Student: The target is a peptidase M15C domain-containing protein: MTETLGQKQRRFTRMIGLLIEYAYQNGYELTFGDAYRDPRVHGQVGEKKSYSSAGSLHKQRLAVDFNLFRDGRYLTQTEDHRLLGEYWESLGGAWGGRFNDGNHYSLEHDGRR

The starting design is a 69-residue minibinder: MSEEELKRIAETLLKEVEALLEKSKREGASNEKLIAVNTMVTYVRRMLNHRAYDEELLREIDEEKRALQ

The predicted pose of the binder on its target:
């Protein structure tokens, strides 16, 4: 049985809830960076119109960026996200730290992360 | 401007904003400043990773970098 795009998007959102709780359970705090990038502003999937890549998963509600904190301090390194990134991967997600983009959490879709 | 020219601009800018991030960390900058500088680093890296350059964004990041130095 094949998951629809809409089902995948809602599963992604549930996974974000799990990630957020995991972060706080482990002594981290978060704020959102970019989540949804509206194609009316950023171009449709496959179109380059703004700072967003043509195939950005942010355009499809399948990616989110997080700012990470510990003990009230912003953490700046891809490796600072590793605990959260590996947890995200254990849920079936794609963590951007594997391509030096540690803030980025997504679901792989059509070969894009 | 050609993709090769934009790539070279992005590579140079990346080194500069990474240096600004490290300087800001050493100086004990606020969380807000660190987020702003790391966001510049993140988006320049993304342009390089995707080989998809936004000339206006590169210019804006360069201007912000200079204002924050």
């Amino acid at each position: 049985m094949t998951e629809t795009l809409g089902q995948k998007q809602r599963r992604f959102t549930r996974m974000i809830g799990l990630l957020i709780e995991y972060a706080y359970q482990n002594g981290y705090e978060l704020t959102f960076g970019d989540a949804y990038r509206d194609p009316r502003v950023h171009g449709q999937v496959g179109e380059k119109k703004s700072y967003s890549s043509a195939g950005s998963l942010h355009k499809q509600r399948l990616a989110v960026d997080f700012n990470l904190f510990r003990d009230g301090r912003y953490l700046t390194q891809t490796e600072d996200h590793r605990l959260l990134g590996e947890y995200w991967e254990s849920l079936g997600g794609a963590w951007g730290g594997r391509f030096n983009d540690g803030n980025h959490y997504s679901l792989e879709h059509d070969g894009r992360r | 401007m050609s993709e090769e020219e934009l790539k070279r601009i992005a590579e140079t800018l990346l080194k500069e904003v990474e240096a600004l991030l490290e300087k800001s960390k050493r100086e004990g900058a606020s969380n807000e400043k660190l987020i702003a500088v790391n966001t510049m680093v993140t988006y320049v890296r993304r342009m390089l990773n995707h080989r998809a350059y936004d000339e206006e964004l590169l210019r804006e990041i360069d201007e912000e970098k200079r204002a924050l130095q």

How does it sit?

Tutor: The structures and binding effects are all predictions and may be mistaken. Helix 2 supplies most of the interface. Its Asn31, Leu34, Ile35 and Asn38 gather around target Tyr74, while its Arg46 forms salt bridges with target Asp65 and Asp101. Helix 1 reaches target Thr76, and helix 3 and the preceding loop meet target Tyr51.

Student: What about glutamate in place of Asp62, a helix 3 residue with no lasting target contact?

Tutor: Predicted binding is about the same, so the parent, the best design so far, stays. Glutamate also makes no lasting contact and keeps the charge.

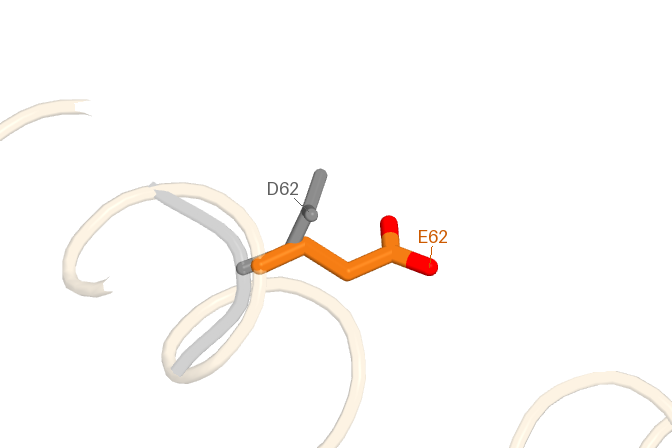
Glutamate replaces Asp62, with old side chains gray, new ones orange and target residues blue, though none is near enough to appear here. Only one of the repeated predictions is pictured each time, with dashes for its possible hydrogen bonds; a bond that most other predictions lack is treated as absent in the text.

Student: And leucine in place of Asp54? This loop residue rests against target Tyr51 and hydrogen-bonds to its backbone.

Tutor: That is a far poorer predicted binder, and it cannot be placed reliably on the target. Leucine's side chain cannot form the hydrogen bond, which may anchor the loop.

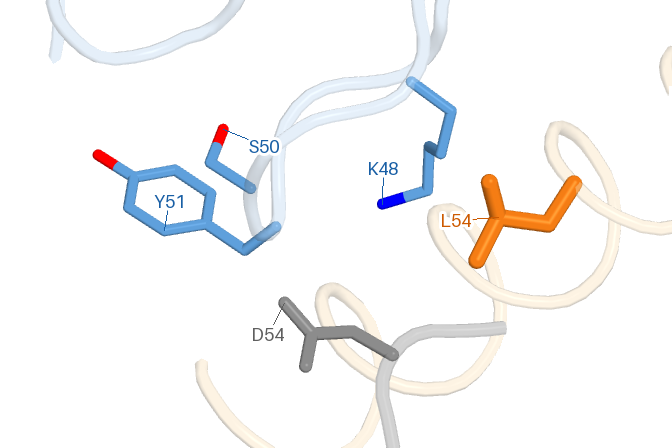
Leucine replaces Asp54, overlaid on the parent's pose near target Lys48, Ser50 and Tyr51.

Student: What of phenylalanine in place of Tyr43 and proline in place of Leu57? Both old residues touch target Tyr51, and Tyr43 hydrogen-bonds to target Asp34 and Arg37.

Tutor: The pair underperforms in silico. Phenylalanine keeps the Tyr51 contact without the hydrogen bonds, while proline loses its hold. Proline may also disturb helix 3, but the effects cannot be separated.

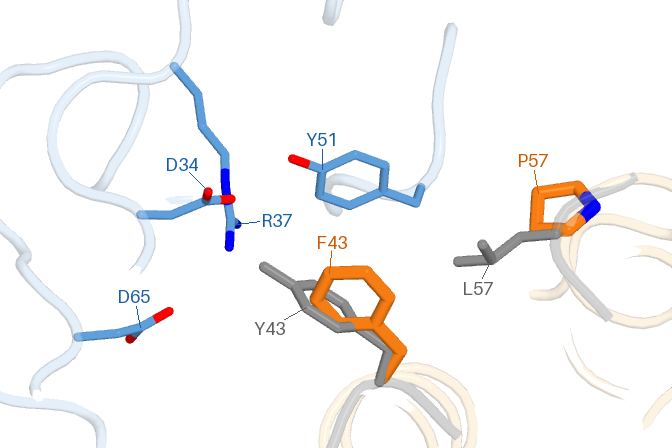
Phenylalanine replaces Tyr43 and proline replaces Leu57, with target Asp34, Arg37 and Tyr51.

Student: Loop residue Ala52 just grazes target Lys48. What does aspartate do in its place?

Tutor: It is predicted to improve binding, and this mutant becomes the parent. Asp52 makes a salt bridge and a backbone hydrogen bond with target Lys48, lies against Ser53 and hydrogen-bonds to the backbone of Ala54. A short acid seems well matched to this polar, positively charged spot.

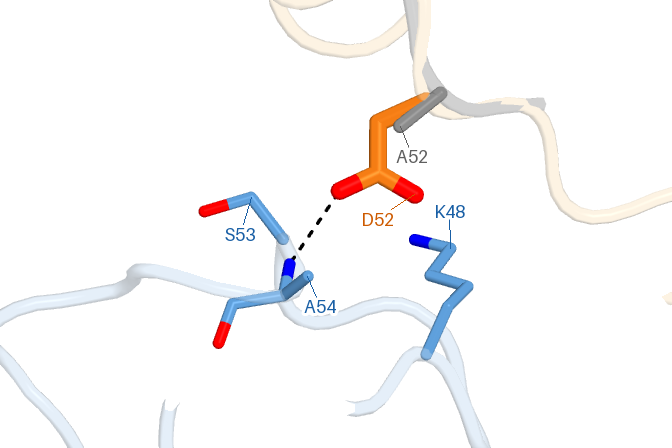
Aspartate replaces Ala52 near target Lys48, Ser53 and Ala54.

Student: How about tryptophan in place of Leu34, which leans on target Tyr74?

Tutor: Predicted affinity is much lower. Tryptophan touches target Arg73, Tyr74 and Thr76, while binder Tyr43 loses its hydrogen bond to target Asp34. The bulky ring may shift helix 2, so reaching more residues need not mean fitting better.

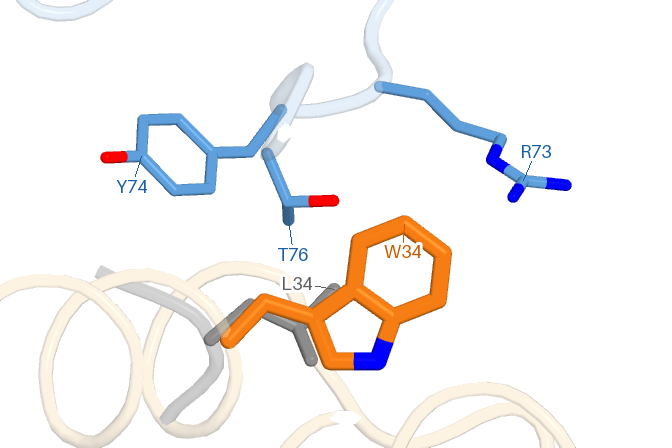
Tryptophan replaces Leu34 beside target Arg73, Tyr74 and Thr76.

Student: Consider aspartate in place of Glu22, valine in place of Ile35 and histidine in place of Arg46. Glu22 brushes target Gln77, Ile35 meets target Phe69 and Tyr74, and Arg46 has its salt bridges.

Tutor: Together they are predicted to impair binding severely. Asp22 has no lasting contact, Val35 loses Phe69, and His46 only skims target Ser53. Several other contacts also go. The missing salt bridges are a plausible cause, though not isolated here.

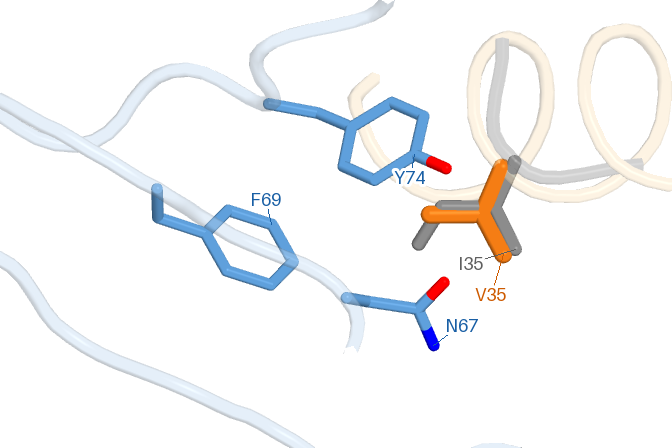
Valine replaces Ile35 near target Asn67, Phe69 and Tyr74.

Student: What about glutamate in place of Tyr43 and isoleucine in place of Leu57? Again, both old residues touch target Tyr51, and the tyrosine bonds to target Asp34 and Arg37.

Tutor: This mutant outperforms the parent in silico and replaces it. Both new residues touch Tyr51, and Ile57 adds target Ser50. The tyrosine's hydrogen bonds are gone, so they appear dispensable. The added packing may help, but neither mutation can be credited alone.

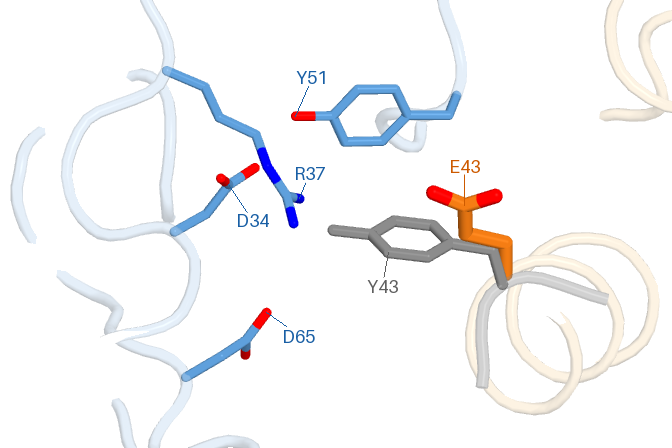
Glutamate replaces Tyr43, with target Asp34, Arg37, Tyr51 and Asp65.

Student: And phenylalanine in place of Asp52, the partner of target Lys48, Ser53 and Ala54?

Tutor: Modelled affinity is far lower. The ring merely rests on Lys48, and binder Ile57 loses target Ser50. Nonpolar contact apparently cannot replace the salt bridge and hydrogen bonds.

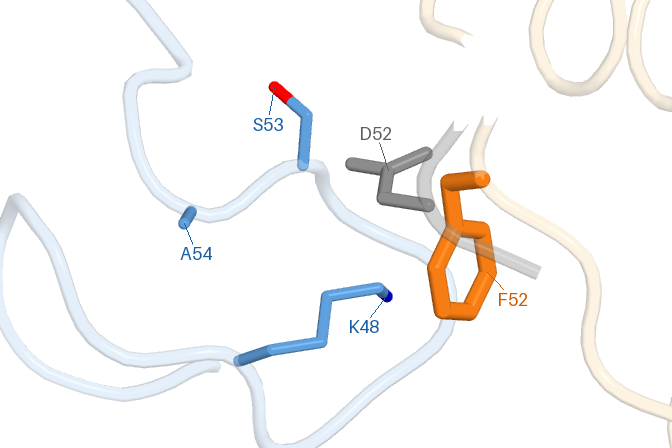
Phenylalanine replaces Asp52 near target Lys48, Ser53 and Ala54.

Student: Ile35 sits against target Phe69 and Tyr74, and Arg45 against target Asn100. What happens with asparagine in place of Ile35 and tyrosine in place of Arg45?

Tutor: The mutant underperforms badly in silico, with no dependable bound arrangement. A polar amide may suit that aromatic patch poorly, though the tyrosine could contribute too.

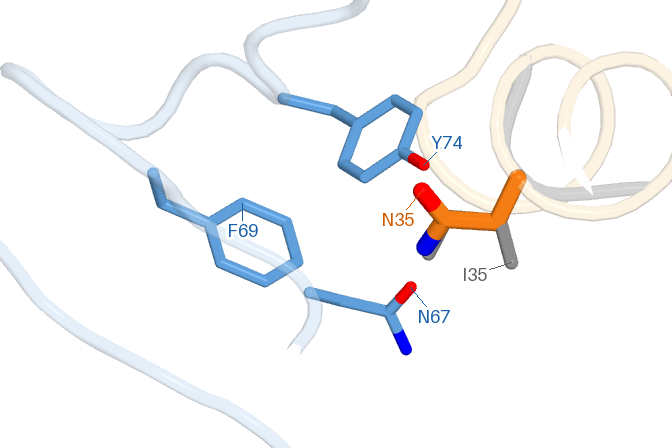
Asparagine replaces Ile35, overlaid on the parent's pose near target Asn67, Phe69 and Tyr74.

Student: What of serine in place of Asn38, which hydrogen-bonds to target Tyr74, and histidine in place of Asp52, which pairs with target Lys48?

Tutor: It is a much poorer predicted binder. Serine preserves the bond to Tyr74, but histidine keeps only packing against Lys48, and binder Ile57 loses target Ser50. Removing the aspartate's polar network is the likelier cause.

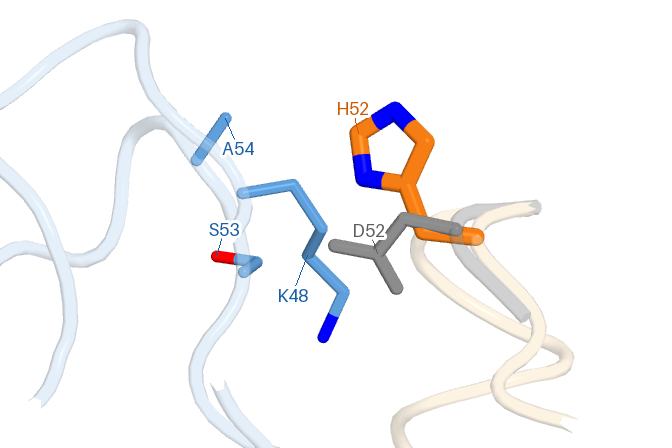
Histidine replaces Asp52 near target Lys48, Ser53 and Ala54.

Student: Take arginine in place of Asn31, phenylalanine in place of Leu34 and tyrosine in place of His50. Asn31 bonds to the target backbone at Gly72 and Tyr74, Leu34 touches that tyrosine, and His50 touches target Ser53.

Tutor: Predicted binding is greatly impaired, and the mutant's placement is uncertain. Larger side chains may crowd the Tyr74 patch, but there are no reliable contacts to confirm that.

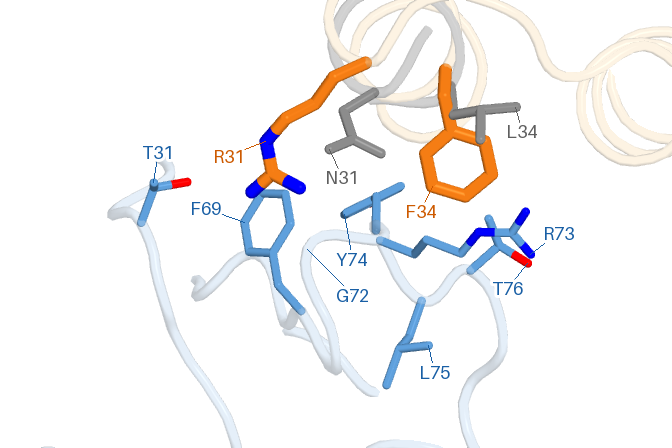
Arginine replaces Asn31 and phenylalanine replaces Leu34, overlaid on the parent's pose near target Phe69, Gly72, Arg73 and Tyr74.

Student: And phenylalanine in place of Leu21, which touches target Thr76, with lysine in place of Arg46, which bridges target Asp65 and Asp101?

Tutor: Computed affinity is far lower, and no convincing binding mode emerges. Lysine keeps the charge but may not span both acids as arginine's broad tip does. The bulkier phenylalanine could also be responsible.

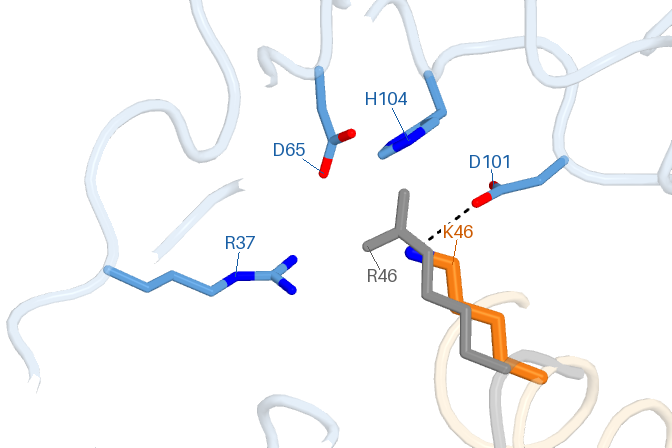
Lysine replaces Arg46, with target Arg37, Asp65, Asp101 and His104.

Student: What about glutamine in place of Leu21, leucine in place of Asn38 and threonine in place of His50? The old residues contact target Thr76, Tyr74 and Ser53, respectively.

Tutor: This combination underperforms by a wide margin in silico, without a trustworthy position on the target. Leucine cannot supply the side-chain hydrogen bond to Tyr74, which is one possible cause among several.

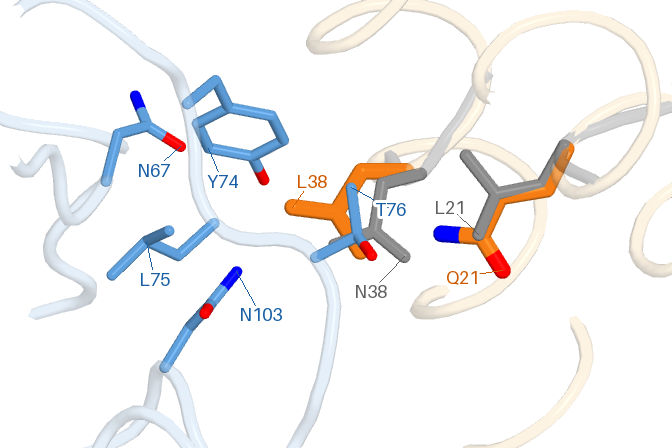
Leucine replaces Asn38 and glutamine replaces Leu21, overlaid on the parent's pose near target Tyr74 and Thr76.

Student: Glu43 lies against target Tyr51. How does aspartate fare in its place?

Tutor: It performs about equally in silico, and the parent stays. The shorter acid scarcely reaches Tyr51, suggesting that this particular contact contributes little.

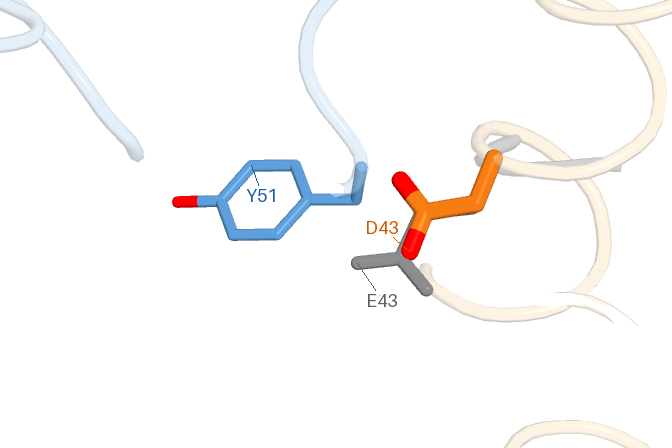
Aspartate replaces Glu43 beside target Tyr51.

Student: Suppose that mutation comes with glycine in place of Arg51, a loop residue without lasting contact, and phenylalanine in place of Ile57, which touches target Ser50 and Tyr51?

Tutor: Predicted affinity hardly moves, so the parent is kept. Asp43 and Gly51 make no lasting contact, while Phe57 retains target Tyr51. These positions seem fairly tolerant.

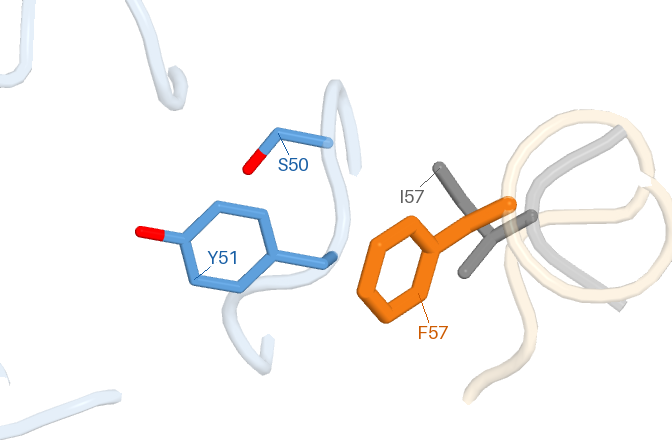
Phenylalanine replaces Ile57 beside target Ser50 and Tyr51.

Student: In helix 2, what of aspartate in place of Glu32, isoleucine in place of Thr42 and arginine in place of Asn49? Glu32 has no stable contact, Thr42 grazes target Asp101 and Asn103, and Asn49 hydrogen-bonds to the backbone of target Phe99.

Tutor: This is a better predicted binder and becomes the parent. Asp32 stays uninvolved, Ile42 settles against target Asn103, and Arg49 lies on Phe99. Binder Asn38 gains target Thr76, while Ile57 loses target Ser50. Better packing along helix 2 may explain the gain, though each mutation's share is unknown.

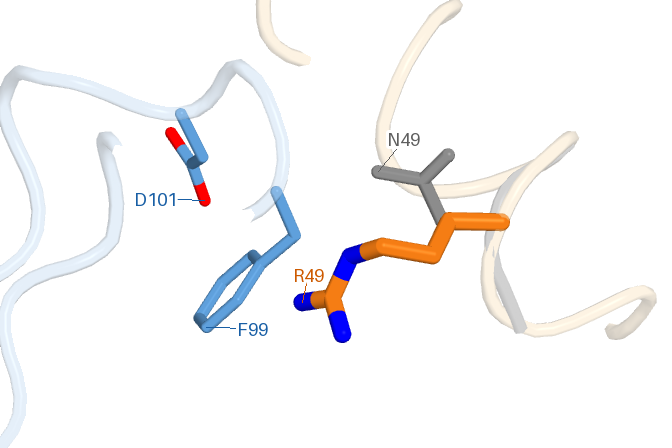
Arginine replaces Asn49 near target Phe99 and Asp101.

Student: In the loops, how about asparagine in place of Gly28, which skims target Arg73, and lysine in place of Asp52, which pairs with target Lys48?

Tutor: They are predicted to impair binding sharply. Asn28 gains a hydrogen bond to Arg73, but Lys52 hardly meets Lys48, and binder His50 loses target Ser53. Swapping a salt bridge for like charges probably outweighs the new bond.

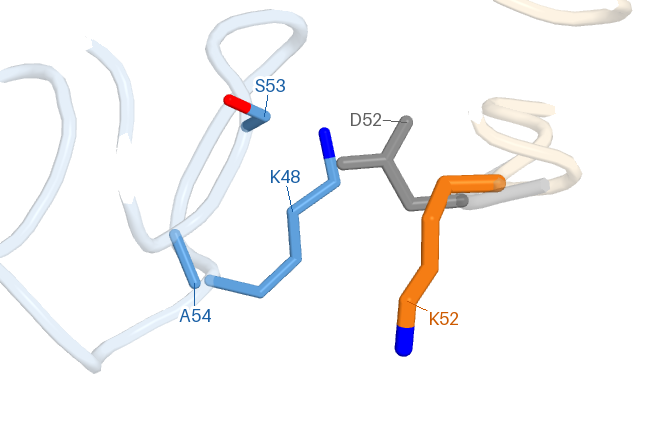
Lysine replaces Asp52 near target Lys48, Ser53 and Ala54.

Student: And glutamate in place of Leu34, which touches target Tyr74, with methionine in place of Arg45, which touches target Asn100?

Tutor: Expected affinity is much lower. Glu34 still meets Tyr74, but Met45 only brushes Asn100. Despite some packing gained elsewhere, binder Asn31 loses its contacts with target Arg73 and Tyr74. A charge at position 34 may unsettle that patch, although methionine could share the blame.

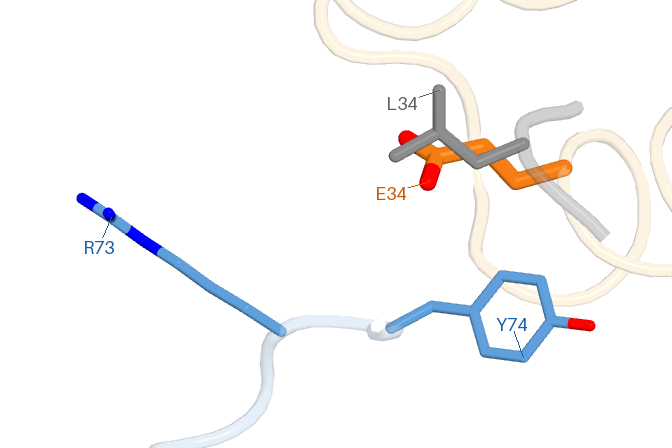
Glutamate replaces Leu34 beside target Arg73 and Tyr74.

Student: His50 rests on target Ser53. What does tyrosine in its place do alone?

Tutor: Predicted binding is essentially unchanged, and the parent stays. Tyrosine keeps the Ser53 contact, and binder Ile57 regains target Ser50. This suggests that the earlier mutant containing Tyr50 suffered from its changes at positions 31 and 34, though its parent was different.

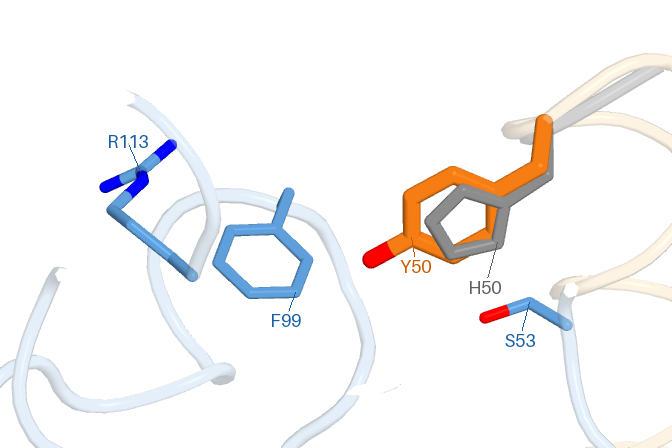
Tyrosine replaces His50 near target Ser53, Phe99 and Arg113.

Student: Which design comes out best?

Tutor: The current parent: MSEEELKRIAETLLKEVEALLEKSKREGASNDKLIAVNTMVIEVRRMLRHRDYDEEILREIDEEKRALQ

It carries Asp32, Ile42, Glu43, Arg49, Asp52 and Ile57. It is a far better predicted binder than the starting design, with a confidently modelled interface.

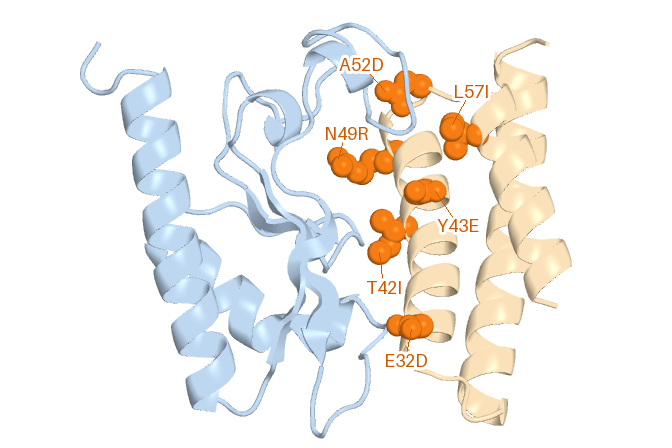
The final complex, with the target pale blue, the binder pale orange and side chains that differ from the start as orange spheres.

Student: So what does this target want from a binder?

Tutor: The predictions most clearly favor aspartate at binder position 52, facing target Lys48. Single mutations also support keeping Asp54 for the backbone of target Tyr51, and a moderately sized Leu34 against target Tyr74.

Combined mutations suggest, less firmly, keeping nonpolar Ile35 and hydrogen-bonding Asn31 and Asn38 around Tyr74, and Arg46 between target Asp65 and Asp101. They also favor packing from Ile42 and Arg49 against target Asn103 and Phe99. Binder positions 43, 50, 51, 57 and 62 allow some variety.

The predictions argue against aromatic or positive side chains at 52, leucine at 54 and great bulk at 34. More tentatively, they disfavor charge at 34, a polar residue at 35, proline at 57 and replacing the arginine at 46.